# Nanobody changes at the surface of a PilT domain protein

The target is a PilT protein domain protein from Sphingobacteriaceae; the sequence shown may be just one of its domains.

Target: MDSKVFLDANFLLDFLLKRKGYDIAFQLLSLAQKRKIKAFTNPSIIQTISFYLQKNFDPTISKVLLLELLKILTIVETDQETILNALNSPIKDIEDAIHYYTVLKHQLDYLITNDIDFLKLDSSLISIKTPTDFLKLFQD

Starting nanobody, numbered sequentially rather than by an antibody scheme: QVQLVESGGGLVRTGGSLRLSCAASGSTSGILTWKWYRQAPGLQREWIATITPHGVTSYASSVEGRFTGSRENEETVYLYLNNLEPEDTAVYYCEVRDSETDADYWGQGTQVTVSS

Here is the predicted structure of the unmutated complex.
């Protein structure tokens, strides 16, 4: 069974910029590369990571890294209805609310975050896990 | 803290080849980029190559097709200089950017001299 997993900018930047969470991000992305999970993100996250890639790499490298990443990730869109639902929700962080409702709209199974407040929204509707806790589902 | 030592420079005839090394010591696991620069006498320092831990590289147009950068491991990168011309005579510098400290570190350089 292929779990559908939404990945945010901080997760992807841990991988792309060799930040503290690199090893865990690498392992999770390896599952997607091996097609053991289906990994998703959205256009605003691509724009965000592109901004940080430009601070660290020239355009040639930045484009190649994004193209390689998109061989593993699928883009899902966020429409006006989804944004309105997010803004009317009790979730205070607007970006997190938009991600939450994007995941609902596209019927994804997991949202990956290290944000403690976002993790409290874990439910049977959307499983919200840290990268480490998600990887435990694939232990031998 | 990262310390860098370049090596492999020397005197070579036109059309010759050299392999430069950049060896890092200290806290090397967070190195995000390895860059090669060169500086000829009286000229500004010129970027020539970038090497990433992801295996992606880029080159200045002046050296593309002749120079190849590669990463050996977390501590060492190489720059292969092929079809050298007298205009490639310069001191070649290695620079790293560390993702953890967000700082740049430089080596002392290695001299490449191409004779006609």
């Amino acid at each position: 069974m292929d779990s559908k997993v939404f990945l945010d900018a901080n997760f992807l930047l841990d991988f792309l910029l060799k930040r503290k969470g690199y090893d865990i991000a690498f392992q999770l992305l390896s599952l997607a590369q091996k097609r053991k999970i289906k990994a998703f993100t959205n256009p605003s996250i691509i724009q965000t990571i592109s901004f940080y890639l430009q601070k660290n790499f020239d355009p040639t490298i930045s484009k190649v890294l994004l193209l390689e990443l998109l061989k593993i990730l699928t883009i899902v869109e966020t429409d006006q209805e989804t944004i309105l639902n997010a803004l009317n929700s009790p979730i205070k962080d607007i970006e997190d609310a938009i991600h939450y409702y994007t995941v609902l709209k596209h019927q994804l199974d997991y949202l990956i975050t290290n944000d403690i407040d976002f993790l409290k929204l874990d439910s049977s509707l959307i499983s919200i896990k840290t990268p480490t806790d998600f990887l435990k589902l694939f232990q031998d | 803290q990262v310390q860098l030592v370049e090596s492999g420079g020397g005197l070579v005839r036109t059309g010759g080849s050299l392999r430069l090394s950049c060896a890092a010591s200290g806290s090397t696991s967070g190195i995000l980029t390895w860059k090669w620069y060169r500086q000829a006498p009286g000229l500004q320092r010129e970027w020539i190559a970038t090497i990433t831990p992801h295996g992606v590289t880029s080159y200045a147009s002046s050296v593309e097709g002749r120079f190849t950068g590669s990463r050996e491991n977390e501590e060492t990168v190489y720059l292969y200089l092929n079809n050298l011309e007298p205009e490639d005579t310069a001191v070649y510098y290695c620079e790293v950017r560390d993702s953890e400290t967000d700082a740049d570190y430089w080596g002392q350089g290695t001299q490449v001299t191409v004779s006609s």

The target's site combines a largely hydrophobic helical surface (Phe15, Leu16, Leu17, Tyr22, Asn56, Thr60, Ile61, Val64, Leu65) with two loops, one carrying Lys18, Arg19 and Lys20, the other Phe57 and Asp58. All structures and binding effects here come from computation, not experiment.

At the outset, the binder's CDR1 lies against target Leu17, Lys18, Asn56 and Phe57, CDR2 covers the hydrophobic surface, and CDR3 reaches the backbone of Lys18. Each candidate is made from, and compared with, the working design, meaning the best so far.

## S99F

S99F is predicted to be strongly deleterious. Binder Ser99, in CDR3, hydrogen-bonds to the backbone of target Lys18. Phenylalanine is much larger and has no hydroxyl to make that bond, which may be why the model cannot place this candidate reliably. Ser99 stays.

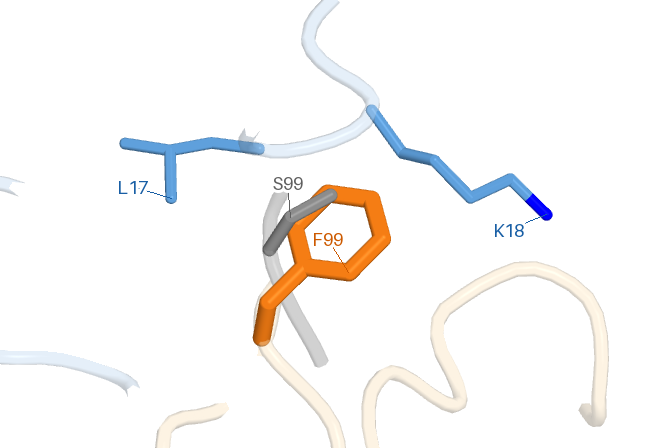
S99F near target Leu17 and Lys18, with the old side chain gray, the new one orange and target residues blue. Throughout, dashed lines are the polar contacts of just the one model drawn; some don't hold up in repeat predictions, and the text doesn't count them.

## S99R

With S99R, the binder is far less likely to bind, by the model. Arginine can donate hydrogen bonds, but its long side chain is probably a poor fit where serine meets the target's Lys18 backbone, and it brings positive charge to a basic loop. No dependable pose emerges, and the change is dropped.

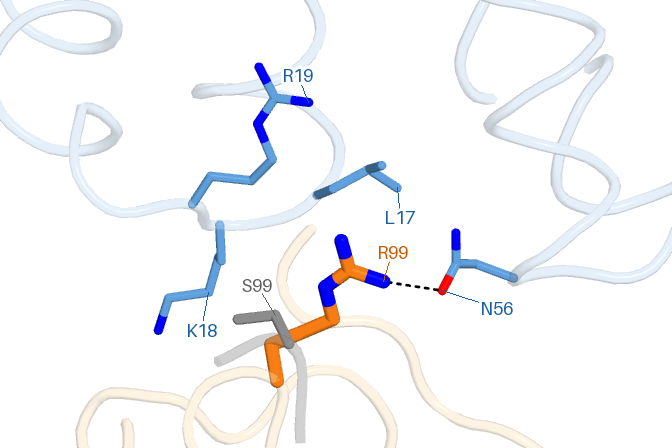
S99R beside target Leu17, Lys18, Arg19 and Asn56.

## T33G/T50V

T33G/T50V is predicted to impair binding severely. Binder Thr33 (CDR1) rests against target Phe57, and Thr50 (CDR2) against Ile61. Glycine removes one side chain entirely, while valine keeps the other's shape without its hydroxyl. The new pose is uncertain and either change could be responsible, so both threonines remain.

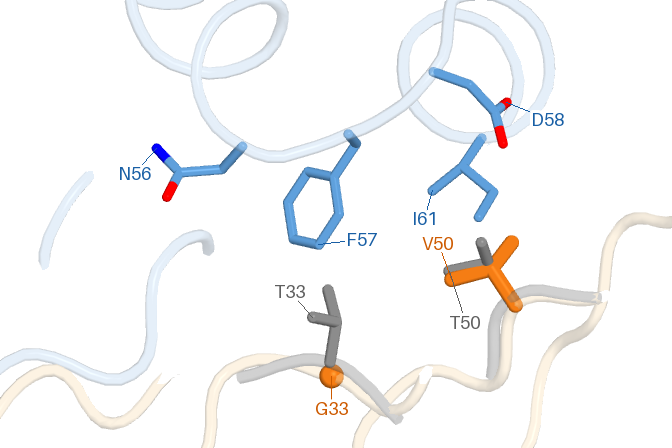
T33G/T50V laid onto the earlier pose, with target Asn56, Phe57, Asp58 and Ile61.

## R97F/E100W

R97F/E100W is predicted to be beneficial. In CDR3, binder residue 97 only grazes target Asn56, before and after. Glu100 has no lasting contact, whereas Trp100 hydrogen-bonds to the target's Lys18 backbone and lies against Lys20. Tryptophan offers both an NH donor and a broad ring for lysine's hydrocarbon stem. Binder His54 also gains a bond to the backbone of target Phe15. The contacts point toward Trp100, but the changes are tested together, and both enter the working design.

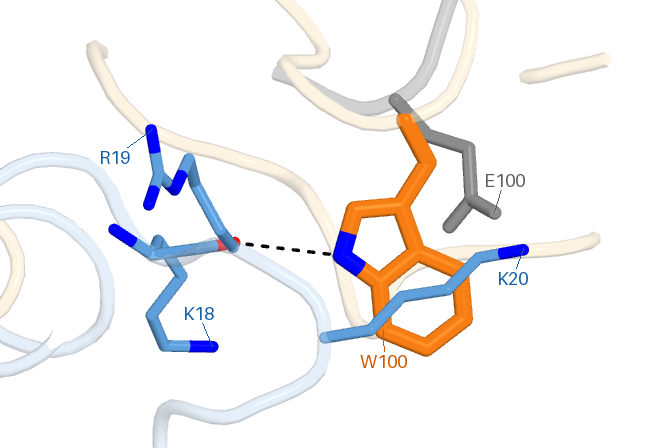
E100W alongside target Lys18, Arg19 and Lys20.

## P53V/S58D

The model predicts that P53V/S58D improves binding. In CDR2, Val53 touches target Lys18 just as proline does. At binder position 58, aspartate keeps the contact with target Ile61 and adds Thr60, but trades serine's hydrogen bond to target Asp58 for two negative charges side by side. The contacts do not clearly explain the gain. Both changes are carried forward.

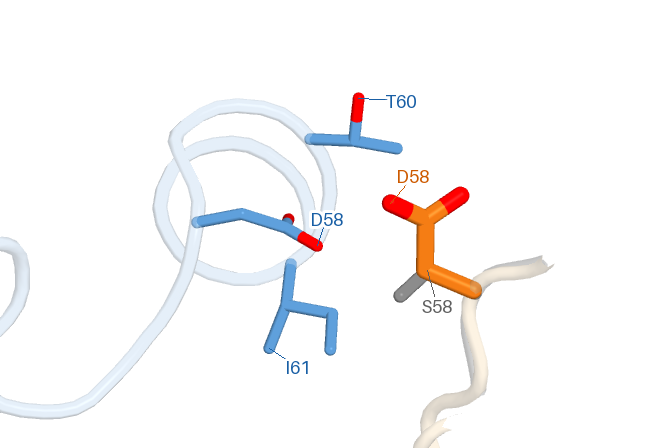
S58D with target Asp58, Thr60 and Ile61.

## S29I/T52K

A large deleterious effect is predicted for S29I/T52K. Binder Ser29 (CDR1) bonds to target Lys18 through its own backbone, which isoleucine could in principle still do. Thr52 (CDR2) sits against target Phe57 and Ile61, where burying a charged lysine is plausibly costly. With no trustworthy pose, the cause stays open, and neither change is kept.

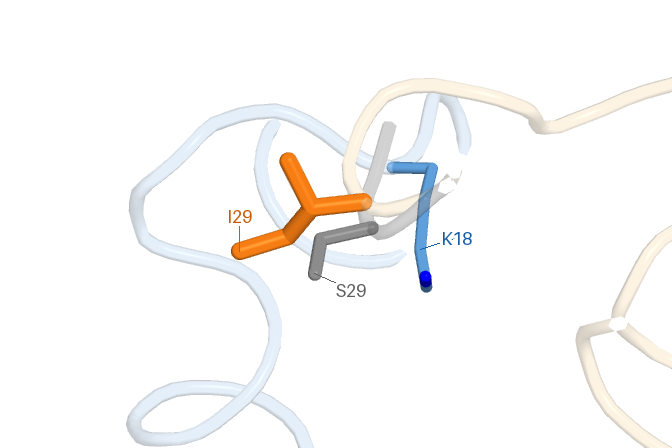
S29I laid onto the earlier pose, near target Lys18.

## G30E/S99G

G30E/S99G makes the binder much less likely to bind, by the model. Binder Gly30 (CDR1) brushes target Lys18, yet Glu30 finds no steady partner. Ser99, which in the working design bonds to the backbones of target Leu17 and Lys18, gives way to a glycine whose backbone bonds to Asn56.

The interface rearranges: binder Lys35 pairs with target Asp58, Trp100 meets Tyr52, and Thr33 leaves Phe57 for the Asn56 backbone. Binder Ser29 and His54 lose their bonds to Lys18 and Phe15. Losing the serine hydroxyl may release the loop, though G30E could contribute. The pair is discarded.

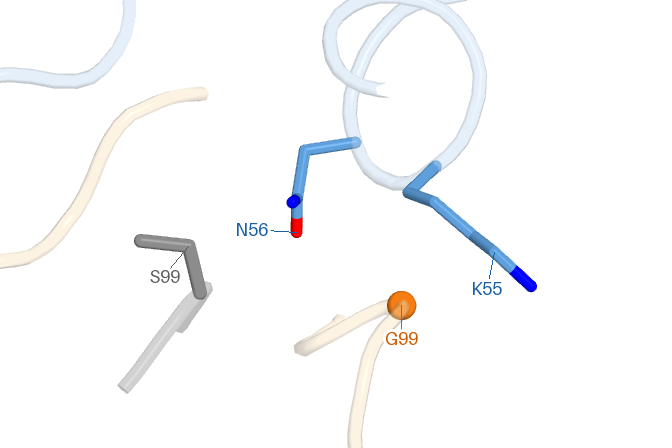
S99G with target Lys55 and Asn56, the old binder laid onto the new pose.

## L32Y/T33M

L32Y/T33M is predicted to impair binding greatly. In CDR1, Tyr32 retains leucine's contacts with target Leu17, Asn56 and Phe57 and adds a bond to the Leu17 backbone. Met33 keeps target Phe57 and reaches Asp58.

However, the pose shifts, perhaps to accommodate the extra bulk. Binder Lys35 gains a salt bridge to target Asp58, and Val53 new contacts with Lys18 and Phe57, but Ser29 loses Lys18, Thr50 loses Ile61, and His54 loses its Phe15 bond. New contacts can come at the expense of old ones, and the working design stands.

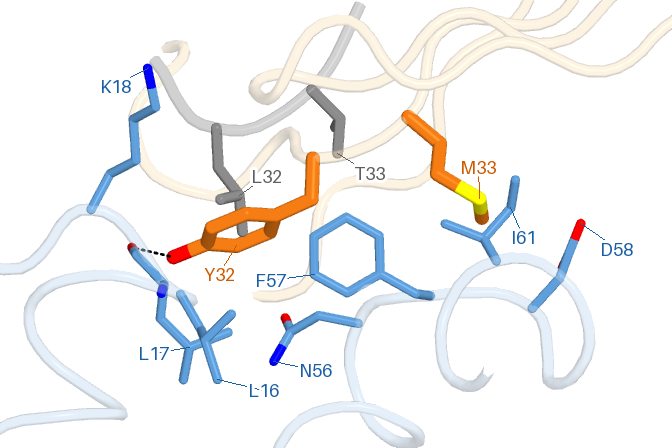
L32Y/T33M among target Leu16, Leu17, Lys18, Asn56, Phe57, Asp58 and Ile61.

## T52I

On its own, T52I is predicted to be highly deleterious. Isoleucine keeps threonine's contacts with target Phe57 and Ile61 and extends to Leu65. Meanwhile binder Val56 loses Leu65, and binder Asp58 loses Thr60. A larger residue may crowd its neighbours off the helix, even when its chemistry suits the surface. Thr52 is retained.

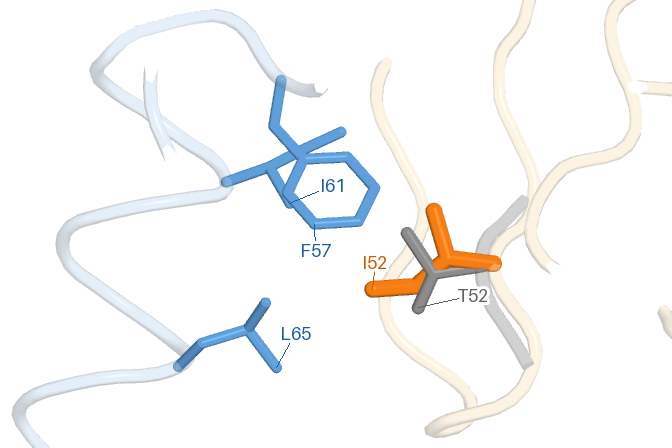
T52I against target Phe57, Ile61 and Leu65.

## I31E

By the model, I31E leaves the binder far less likely to bind. Binder Ile31 (CDR1) has only a glancing contact with target Lys18, and glutamate yields no reliable pose despite its complementary charge. The contacts cannot account for this; isoleucine may help shape the CDR1 loop. It stays.

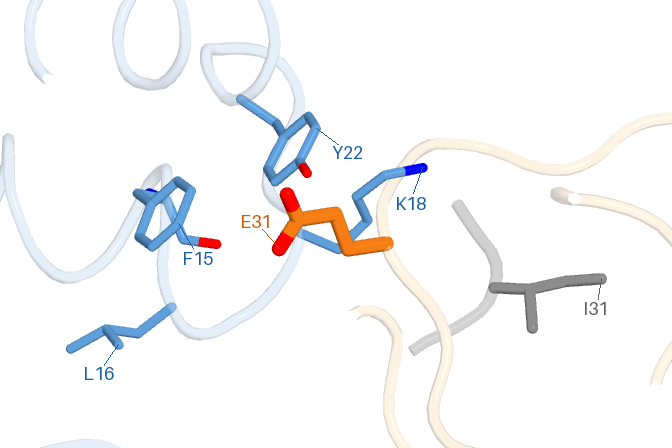
I31E laid onto the earlier pose, with target Phe15, Leu16, Lys18 and Tyr22.

## G30N/V53T

G30N/V53T is predicted to impair binding. Asn30, like glycine, merely skims target Lys18, while Thr53 keeps valine's contact with that lysine and adds a hydrogen bond. But the binder's framework Arg71 now lies near the like-charged Lys18, and binder His54 and Ser99 lose their bonds to the Phe15 and Leu17 backbones. These costs may outweigh the new bond. Neither change is adopted.

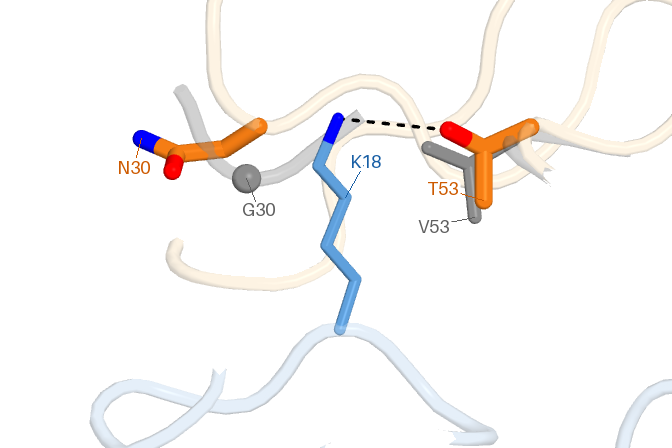
G30N/V53T around target Lys18.

## S99V

For S99V, the predicted effect is strongly deleterious. Valine is fairly small, but it is branched and cannot replace serine's bonds to the backbones of target Leu17 and Lys18. The model finds no convincing placement. Together with the other substitutions here, this suggests a need for both small size and a hydroxyl, so Ser99 remains.

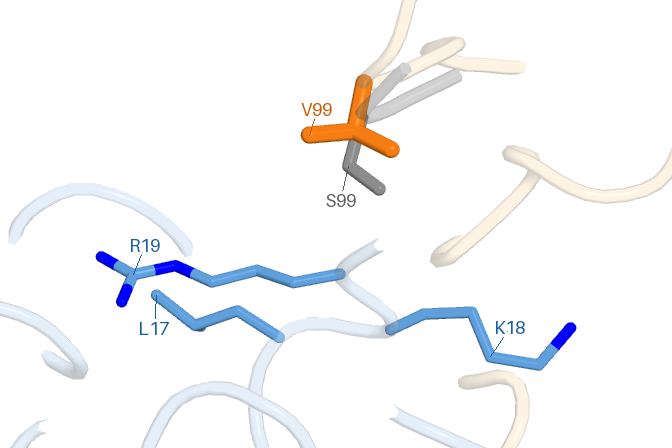
S99V laid onto the earlier pose, beside target Leu17, Lys18 and Arg19.

## W100Y

The W100Y candidate is less likely to bind, by the model. In the working design, Trp100 bonds to the target's Lys18 backbone and lies along Arg19 and Lys20. Tyrosine keeps only Lys20, and neighbouring Ser99 loses its bond to target Leu17. The size of the indole and the position of its NH appear to matter, so tryptophan is kept.

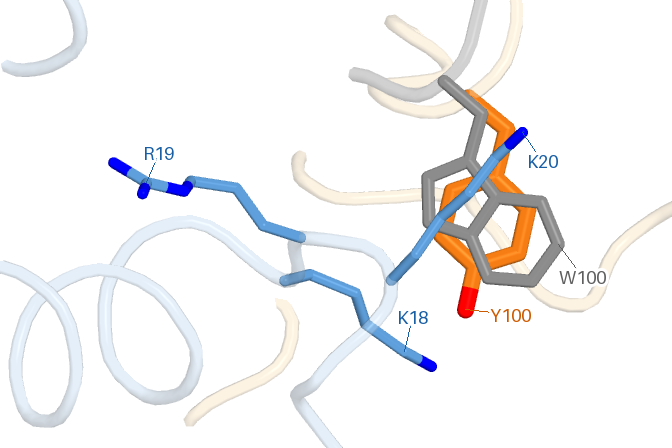
W100Y next to target Lys18, Arg19 and Lys20.

## L32F/V56R

L32F/V56R is predicted to impair binding drastically. Binder Leu32 nestles among target Leu17, Asn56 and Phe57, while Val56 (CDR2) covers Ile61, Val64 and Leu65. Phenylalanine may be too bulky for the first spot, and arginine too polar for the second. The pose is too uncertain to tell, and both changes are set aside.

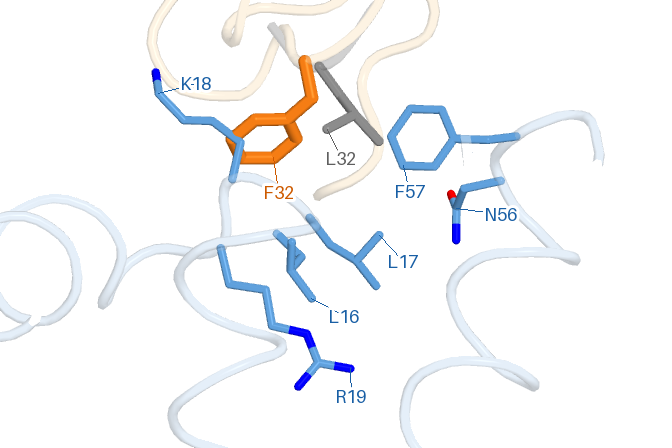
L32F laid onto the earlier pose, with target Leu16, Leu17, Lys18, Arg19, Asn56 and Phe57.

## D58N

D58N is predicted to improve binding. Binder Asp58 faces the target's own Asp58. Asparagine, similar in shape but neutral, hydrogen-bonds to that residue and settles against it while retaining target Thr60 and Ile61. Turning a repulsion into a hydrogen bond is the likely explanation, and Asn58 joins the working design.

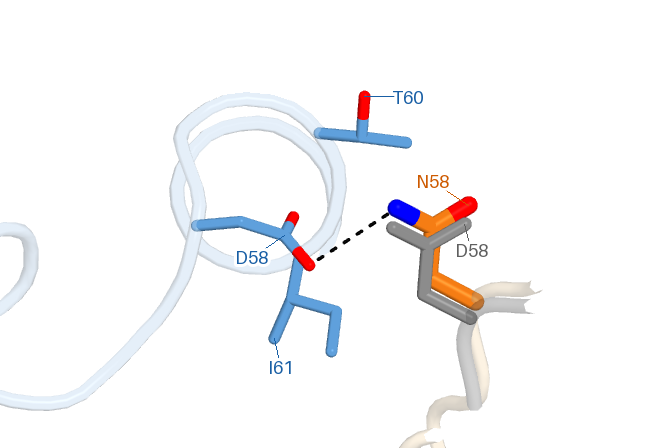
D58N facing target Asp58, Thr60 and Ile61.

## V53F

V53F is predicted to be neutral. Phenylalanine preserves valine's contact with target Lys18 and also reaches Tyr22. There seems to be room for a ring here, but the added contact brings no clear advantage, so Val53 stays.

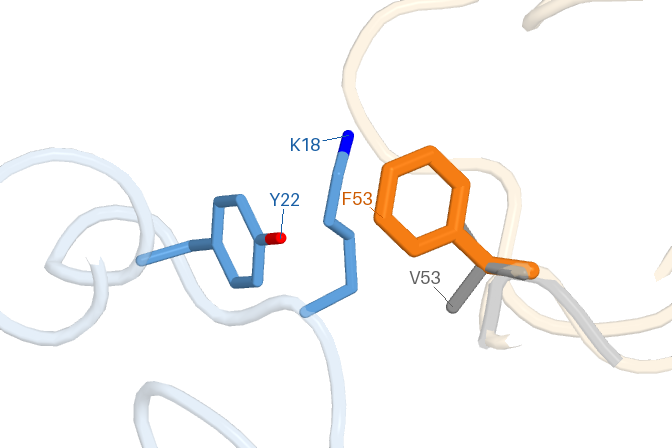
V53F near target Lys18 and Tyr22.

## The final design and what the target wants

The best design is the D58N candidate, which differs from the start by P53V/S58N/R97F/E100W. By the model it is far more likely to bind than the starting nanobody, although confidence in its interface is only moderate.

Final nanobody: QVQLVESGGGLVRTGGSLRLSCAASGSTSGILTWKWYRQAPGLQREWIATITVHGVTNYASSVEGRFTGSRENEETVYLYLNNLEPEDTAVYYCEVFDSWTDADYWGQGTQVTVSS

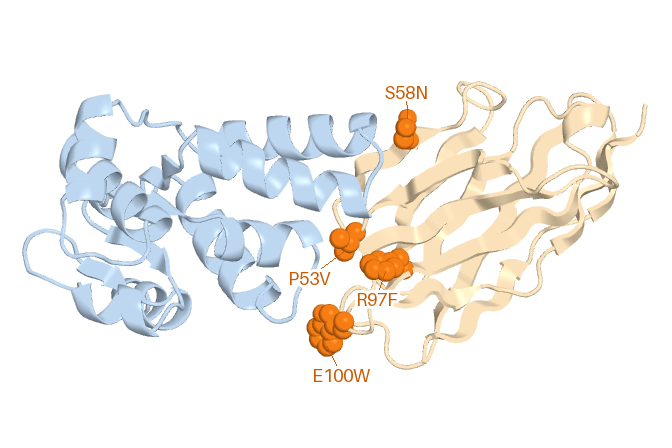
The whole final complex, with the target pale blue, the binder pale orange and side chains that differ from the start as orange spheres.

At the target's Leu17–Lys20 stretch, the predictions favor hydrogen bonds to the backbone: a small hydroxyl-bearing serine at binder position 99, and tryptophan at 100, whose ring also covers Arg19 and Lys20. Binder Ser29 and Val53 meet Lys18, and position 53 also tolerates phenylalanine.

Over the hydrophobic surface, they favor keeping compact side chains: binder Leu32, Thr33, Thr50, Thr52 and Val56 around target Phe57 and Ile61, though only Thr52 is tested alone. Binder His54, never varied, touches target Phe15, Leu16 and Leu65 and bonds to the Leu16 backbone. Opposite target Asp58, a neutral hydrogen-bond donor, Asn58, is preferred to an acid.

The predictions argue against replacing binder Ser99, enlarging residues at the centre of the interface, or putting charge on the hydrophobic patch. They also discourage adding acids to CDR1 simply because target Lys18 is nearby. An extra contact seems worthwhile only when the surrounding ones survive.